# Editing an antibody against an HTH luxR-type protein

The target is an HTH luxR-type domain-containing protein from Actinomycetes, possibly one domain of it.

Target sequence: MRRPSDPVHRLSYREREVLALIAEGHSNTAIAKRLVVSEAAVGKHIGNILAKLDLPPADDVNRRVLAVLAYLRHSDD

Starting antibody Fv, numbered sequentially along each chain: VH: EVQLVESGGGLVKPGGSLKLSCAASGFTISKYRMSWVRQSPEKRLEWVATILHIFDLIYYPDSVKGRFTISRDNAKNTLYLQMSSLRSDDTAIYYCTRQLYGTYAMDYWGQGTILTVSS VL: DIVVTQSPKFMSTSAGDRVSITCKARQDVDDSLNWYQQKPGQSPKLLIYRASTRHTGVPDRFTGSGSGTDFTLTISSVQSEDVADYFCQQSLLRSYTFGAGTKLELK

A model of the two together, with the target as the first chain:
């Protein structure tokens, strides 16, 4: 059972769709085509996802990978 | 070995309801995109519902939206399709499918269950 | 929805012949085009995905080609077990769409 304070619950419907496609290995270009939006819009959604998941920029951290891992941990409950 | 076994088809009158089941074995249903696809008596294939393993996102075409509900029970490893307000053009063989990651090609199909909607 | 148009609808051929089935998408689907085979009395089976990748166990005589809007399934030497209906399907958009099918028979 997911906790109510889980950061993934703060994602919008579109952000959940974007994160789902990221977790399935799609590039930003592929996500844009599949959702029929611009790459710029995808980039903005990803930035918002990372912020909502408390994944700030860091030199030694792949935030995209951490976002996927955060989601996968919640999906295994 | 991956298997999908549909059940619950039958004869219903227009306006009726029916729930289809799909028992999965050989894989964990909650780790895959799963879909229902129907085949008309004219052999036309039509996608009718998808449930994602991620956030349980759900998609329907306009032809069934509001009438059909896809769901799953992870403990039973089973996929469902609840159908209501059935019409004669819902008559078809209903297949449960599993989808490949990334491409979403439907790599396993069940044998199908027949729904007939007739007065 | 992205309509995919399949031709021919029906094909009668001799064993050993080379045959081609075409699928045309109304919009660019990149390589997100899949092919299914449905033998008489059976459910569909995945044959080719991502335009040209054979699914496990599919014989080498089946070849998928194309990208964008124009796709082809080729059977280089038709066998009796290849008598089936063949369907293409786009999977770029979440509203997956199938071609109307091609029935392959032997003379």
């Amino acid at each position: 059972m997911r906790r109510p304070s889980d950061p993934v619950h703060r994602l919008s419907y579109r952000e959940r769709e974007v994160l789902a496609l990221i977790a399935e290995g799609h590039s930003n270009t592929a996500i844009a085509k599949r959702l029929v939006v611009s790459e710029a819009a995808v980039g903005k959604h990803i930035g918002n996802i990372l912020a909502k998941l408390d994944l700030p920029p860091a030199d030694d951290v792949n935030r995209r990978v951490l976002a996927v891992l955060a989601y996968l941990r919640h999906s295994d409950d | 070995e991956v298997q999908l076994v549909e059940s619950g088809g039958g004869l219903v009158k227009p306006g009726g309801s029916l729930k289809l089941s799909c028992a999965a074995s050989g894989f964990t249903i909650s780790k895959y995109r799963m879909s229902w696809v129907r085949q008309s008596p004219e052999k036309r294939l039509e996608w009718v519902a998808t449930i994602l393993h991620i956030f349980d996102l759900i998609y329907y075409p306009d032809s069934v939206k509001g009438r059909f509900t896809i769901s799953r029970d992870n403990a039973k490893n089973t996929l469902y399709l609840q159908m209501s307000s059935l019409r004669s053009d819902d008559t078809a063989i209903y297949y449960c499918t599993r989808q490949l990651y990334g491409t979403y090609a439907m790599d396993y199909w069940g044998q199908g269950t027949i729904l007939t909607v007739s007065s | 929805d992205i309509v995919v148009t399949q031709s021919p609808k029906f094909m009668s051929t001799s064993a050993g012949d080379r045959v081609s089935i075409t699928c045309k998408a109304r919009q660019d689907v990149d390589d997100s085009l899949n092919w299914y085979q449905q033998k008489p009395g059976q459910s569909p089976k995945l044959l080719i995905y991502r335009a040209s990748t054979r699914h496990t166990g599919v014989p080498d005589r089946f070849t998928g080609s194309g990208s964008g809007t124009d796709f082809t399934l080729t059977i280089s030497s038709v066998q009796s077990e290849d008598v089936a209906d063949y369907f293409c399907q786009q999977s770029l958009l979440r509203s997956y769409t199938f071609g109307a099918g091609t029935k392959l028979e032997l003379k």

Every structure and binding outcome here is a computed prediction, with no experimental measurement behind it.

## Candidate 1

Is heavy F55Y with light L92Q a better binder, a worse one, or equivalent?

Prediction: a worse binder. Originally, heavy F55 rests against target V8, R16, L19 and Y71, while light L92 lies against target R34. Both edits add polarity, which may suit these contacts poorly, but the candidate has no reliable pose and neither edit can be singled out.

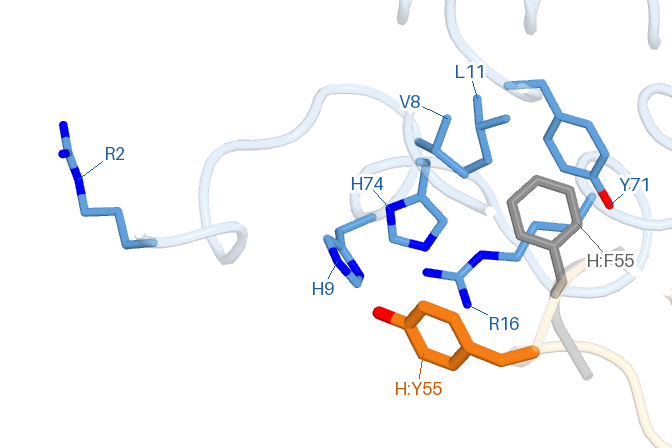
Heavy F55Y near target V8, R16 and Y71, with the old side chain gray, the new one orange and target residues blue. Each close-up shows one of several predicted models, with close polar atoms joined by dashes; some don't hold up in repeat predictions, and the text doesn't count them.

## Candidate 2

Does heavy G102D with light L92Y make the better binder?

Prediction: no, far worse. In the starting design, both positions hydrogen-bond to target R34 through their backbones. Larger side chains might crowd that arrangement, though the new complex is too uncertain to tell.

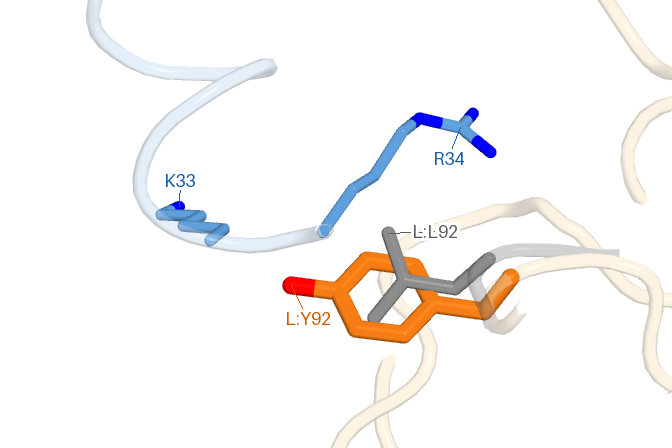
Light L92Y beside target K33 and R34.

## Candidate 3

Does heavy I54Y with light D30K gain or lose affinity?

Prediction: it loses affinity. Heavy I54 normally touches target A20, E24 and Y71, and light D30 forms a salt bridge with target K33. No dependable pose emerges, but lysine facing lysine could turn that attraction into repulsion.

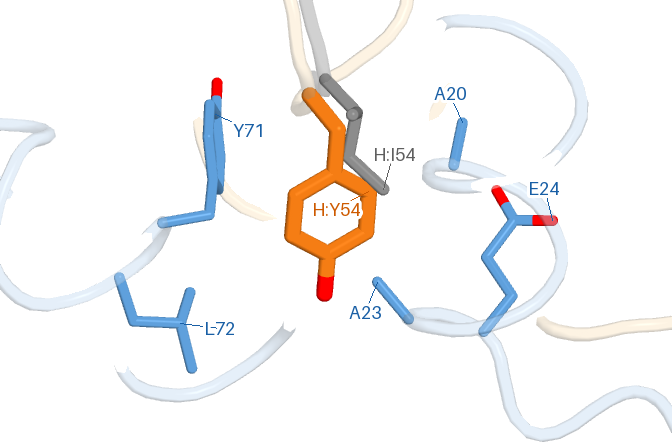
Heavy I54Y among target A20, A23, E24, Y71 and L72.

## Candidate 4

How does heavy I54Y fare alone: better, worse, or equivalent?

Prediction: about equivalent. Tyrosine keeps the isoleucine's contacts and adds target A23, and the heavy G102 backbone bonds to target H26. However, heavy H53 stops pressing on target E24, and heavy F55 loses its backbone bond to target Y71. Gains and losses seem to cancel, which points to light D30K as the likelier problem in candidate 3.

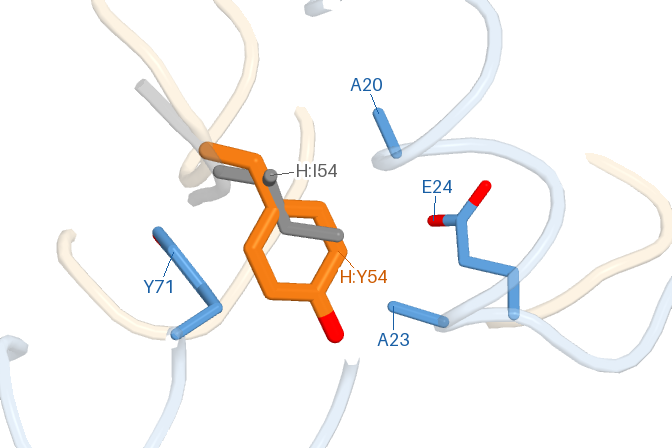
Heavy I54Y with target A20, A23, E24 and Y71.

## Candidate 5

Is heavy Y59G an improvement on the running best?

Prediction: no, worse. This CDR-H2 tyrosine lies against target E17 and hydrogen-bonds to it. Glycine removes the side chain and may loosen the backbone, although no trustworthy pose is available to show which matters.

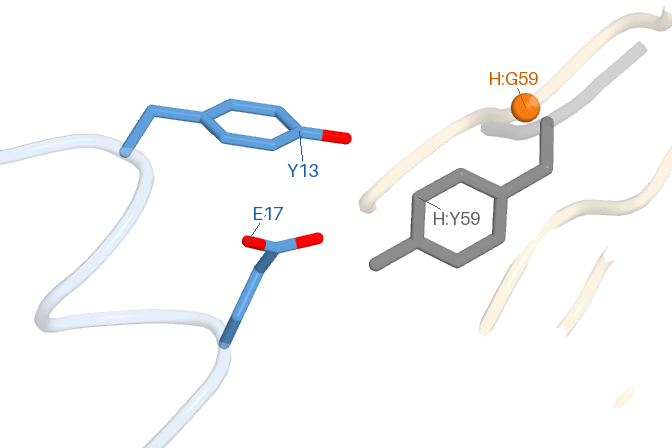
Heavy Y59G near target Y13 and E17.

## Candidate 6

Will heavy I54K raise or lower affinity?

Prediction: it gains affinity and becomes the running best. Where isoleucine touches target A20, E24 and Y71, lysine lies along target Y71, L72 and H74 and hydrogen-bonds to their backbone. A helix ends here, so the amine probably caps exposed carbonyls, something neither isoleucine nor tyrosine achieves. Heavy H53 also engages target Y71, while heavy F55 gains contact with target H74 and loses its backbone bond to Y71.

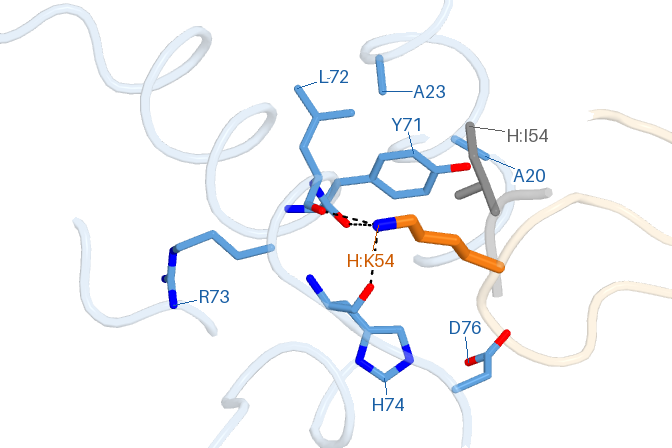
Heavy I54K beside target Y71, L72, R73 and H74.

## Candidate 7

How would you rate heavy G102Y with heavy Y104L: better, worse, or equivalent?

Prediction: a worse binder. Position 102 keeps the backbone bond it now makes to target H26. Heavy Y104, however, hydrogen-bonds to target E24 and H26 and nestles against them and R34, whereas leucine only grazes E24 and R34. Losing the ring and hydroxyl is the likelier cause, though the edits are not tested separately.

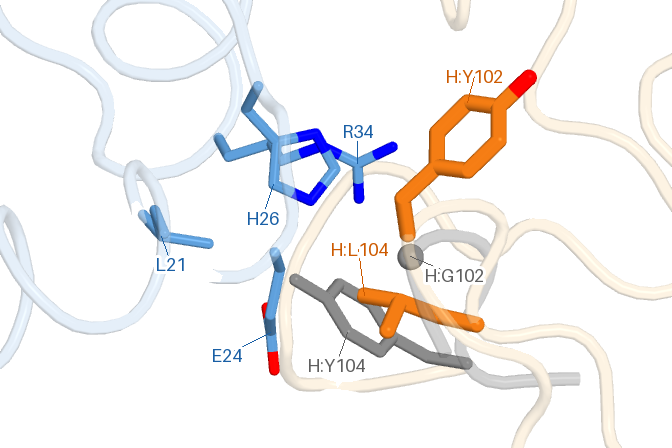
Heavy Y104L and G102Y near target L21, E24, H26 and R34.

## Candidate 8

Does heavy H53Q bind better than the running best?

Prediction: yes, better, so it joins heavy I54K in the running best. Histidine leans on target E24 and Y71 and hydrogen-bonds to Y71. Glutamine gives those contacts up for a hydrogen bond to E24. Its flexible amide may serve that carboxylate better, so a well-matched contact can apparently outweigh broader packing.

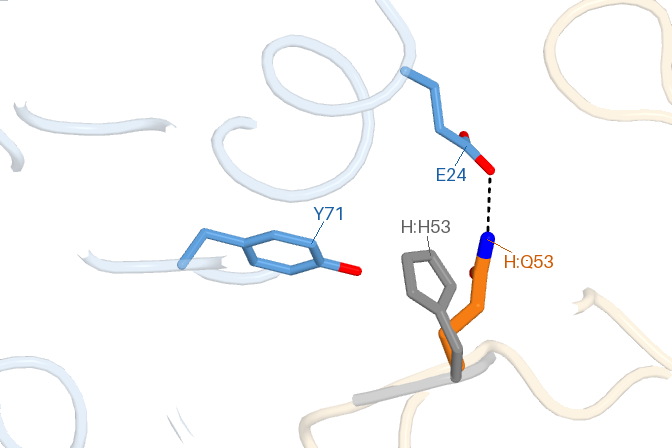
Heavy H53Q with target E24 and Y71.

## Candidate 9

Is affinity gained or lost with heavy R33L?

Prediction: it is lost. This CDR-H1 arginine forms a salt bridge with target E24, which leucine scarcely reaches. Heavy L57 also loses contact with target R16. The glutamate probably needs a positive partner, a role no hydrocarbon side chain can fill.

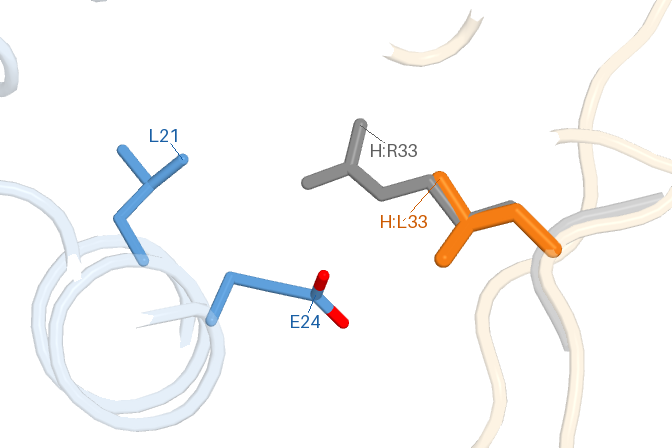
Heavy R33L near target L21 and E24.

## Candidate 10

What about heavy F55Y with heavy L57Y: better, worse, or equivalent?

Prediction: a much worse binder. In the running best, heavy F55 sits among target V8, R16, L19, Y71 and H74, with heavy L57 against target Y13, R16 and E17. The tyrosines may overfill this surface or bury a hydroxyl, but the candidate cannot be placed with confidence. Both candidates containing F55Y fare worse, which is suggestive without isolating it.

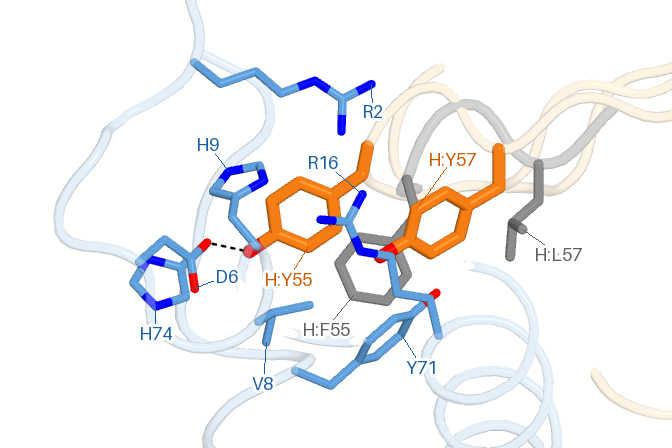
Heavy F55Y and L57Y near target V8, R16, Y71 and H74.

## Candidate 11

Is heavy Y101F with heavy G102N the stronger binder?

Prediction: yes, stronger, and both CDR-H3 edits enter the running best. Heavy Y101 touches target E24 and bonds to the target A23 backbone, whereas phenylalanine makes no lasting contact. Heavy G102 by now only brushes the target. Asparagine hydrogen-bonds to the E24 backbone, rests on target H26 and bonds to it through its own backbone. These contacts could explain the gain, but the credit belongs to the pair.

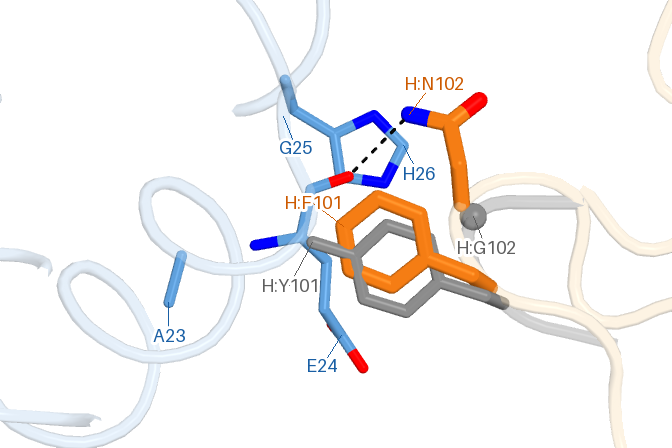
Heavy G102N and Y101F beside target A23, E24, G25 and H26.

## Candidate 12

Does light T53N strengthen or weaken binding?

Prediction: neither; affinity is about unchanged, and the running best stands. Neither threonine nor asparagine at this CDR-L2 position stays in touch with the target. Heavy K54 loses its packing against target L72, at no evident cost.

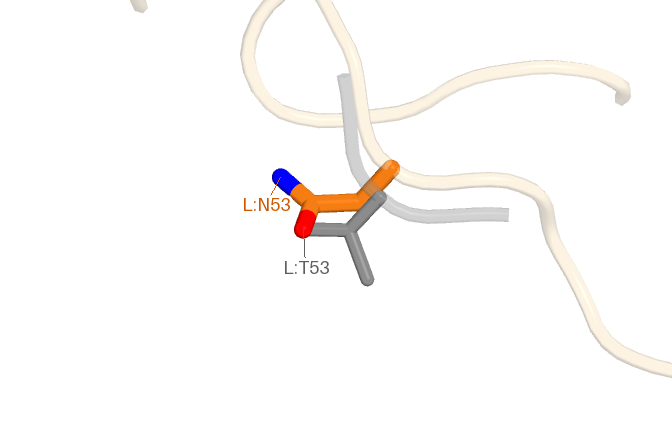
Light T53N, with no target residue close enough to draw.

## Candidate 13

Where does heavy Y59N land: better, worse, or equivalent?

Prediction: roughly equivalent, so tyrosine stays. Asparagine gives up the hydrogen bond to target E17 and hardly touches it, and heavy K54 again slips off target L72. Meanwhile, the heavy I58 backbone gains a bond to target Y13, which may compensate. The tyrosine's contacts thus look replaceable, and glycine's poorer result may reflect having no side chain at all.

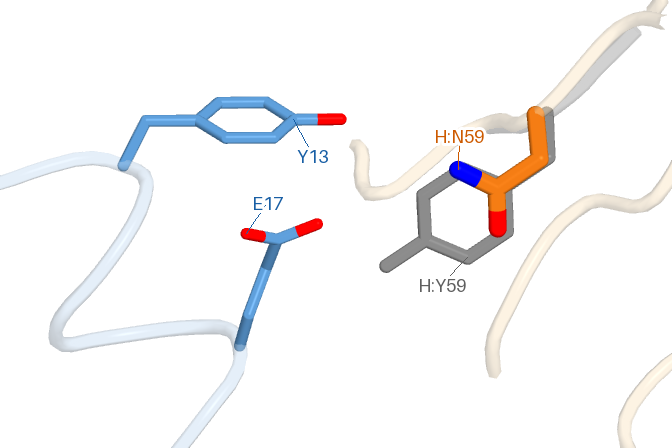
Heavy Y59N near target Y13 and E17.

## Candidate 14

Does heavy F55T with light D30E beat the running best?

Prediction: no, worse. Light E30 preserves the salt bridge and packing with target K33. Threonine at heavy 55 keeps only target Y71, losing V8, R16, L19, H74 and a backbone bond to D76. Heavy K54 also loses its bond to the Y71 backbone. Removing the ring probably does the harm, though this pairing cannot establish it.

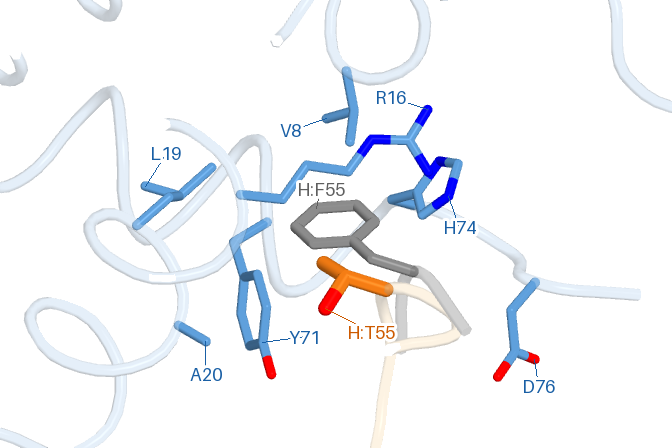
Heavy F55T among target V8, R16, L19, Y71, H74 and D76.

## Candidate 15

Does affinity rise or fall with heavy N102V?

Prediction: it falls. Valine still touches target H26, but the hydrogen bonds to H26 and the E24 backbone disappear. It has no amide to donate from, and its branching may shift the loop. This supports a real contribution from asparagine in candidate 11.

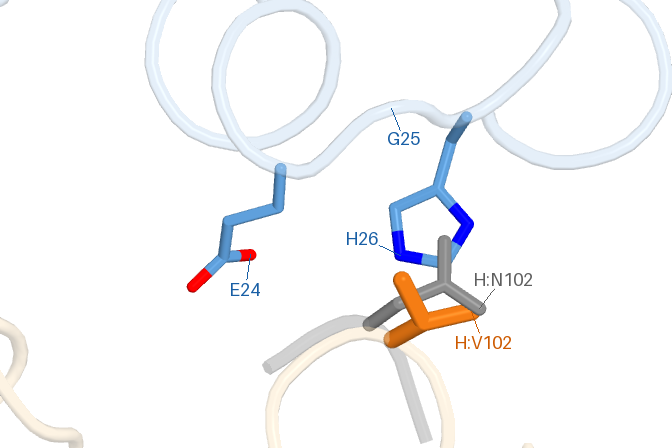
Heavy N102V beside target E24, G25 and H26.

## The resulting design

Candidate 11 is the overall best, carrying heavy H53Q, I54K, Y101F and G102N with the light chain unchanged. It is predicted to bind far better than the start, with a confidently modelled interface.

Final sequence: VH: EVQLVESGGGLVKPGGSLKLSCAASGFTISKYRMSWVRQSPEKRLEWVATILQKFDLIYYPDSVKGRFTISRDNAKNTLYLQMSSLRSDDTAIYYCTRQLFNTYAMDYWGQGTILTVSS VL: DIVVTQSPKFMSTSAGDRVSITCKARQDVDDSLNWYQQKPGQSPKLLIYRASTRHTGVPDRFTGSGSGTDFTLTISSVQSEDVADYFCQQSLLRSYTFGAGTKLELK

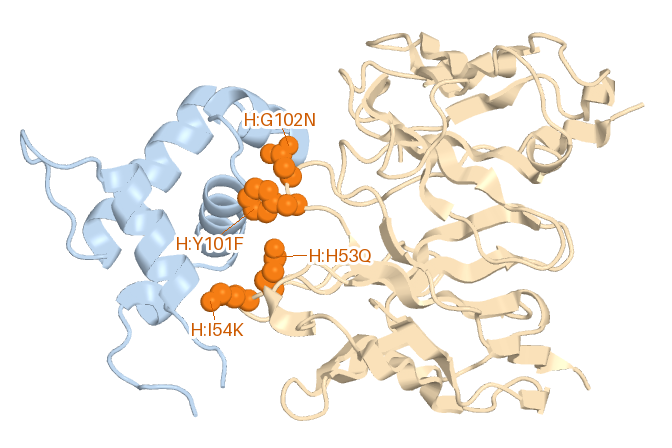
The whole final complex, with the target pale blue, the binder pale orange and side chains that differ from the start as orange spheres.

## What this target wants from a binder

The predictions favor polar partners around target E24 and H26: a positive charge at heavy 33, glutamine at heavy 53, asparagine at heavy 102 and, probably, tyrosine at heavy 104. They also favor lysine at heavy 54, reaching the backbone where the target helix ends.

Beside it, the modelled packing suggests keeping phenylalanine at heavy 55 and leucine at heavy 57. On the light chain, an acidic residue at 30 appears to suit target K33, while S32, S91, L92 and L93 hold target R34 and light R94 pairs with target E17. Heavy 59 accepts tyrosine or asparagine, and light 53 seems to matter little.

The predictions argue against trading the polar partners for aliphatic residues and against glycine at heavy 59. Less certainly, because these edits come only in pairs, they discourage a positive charge at light 30 and replacing heavy F55, heavy L57 or light L92.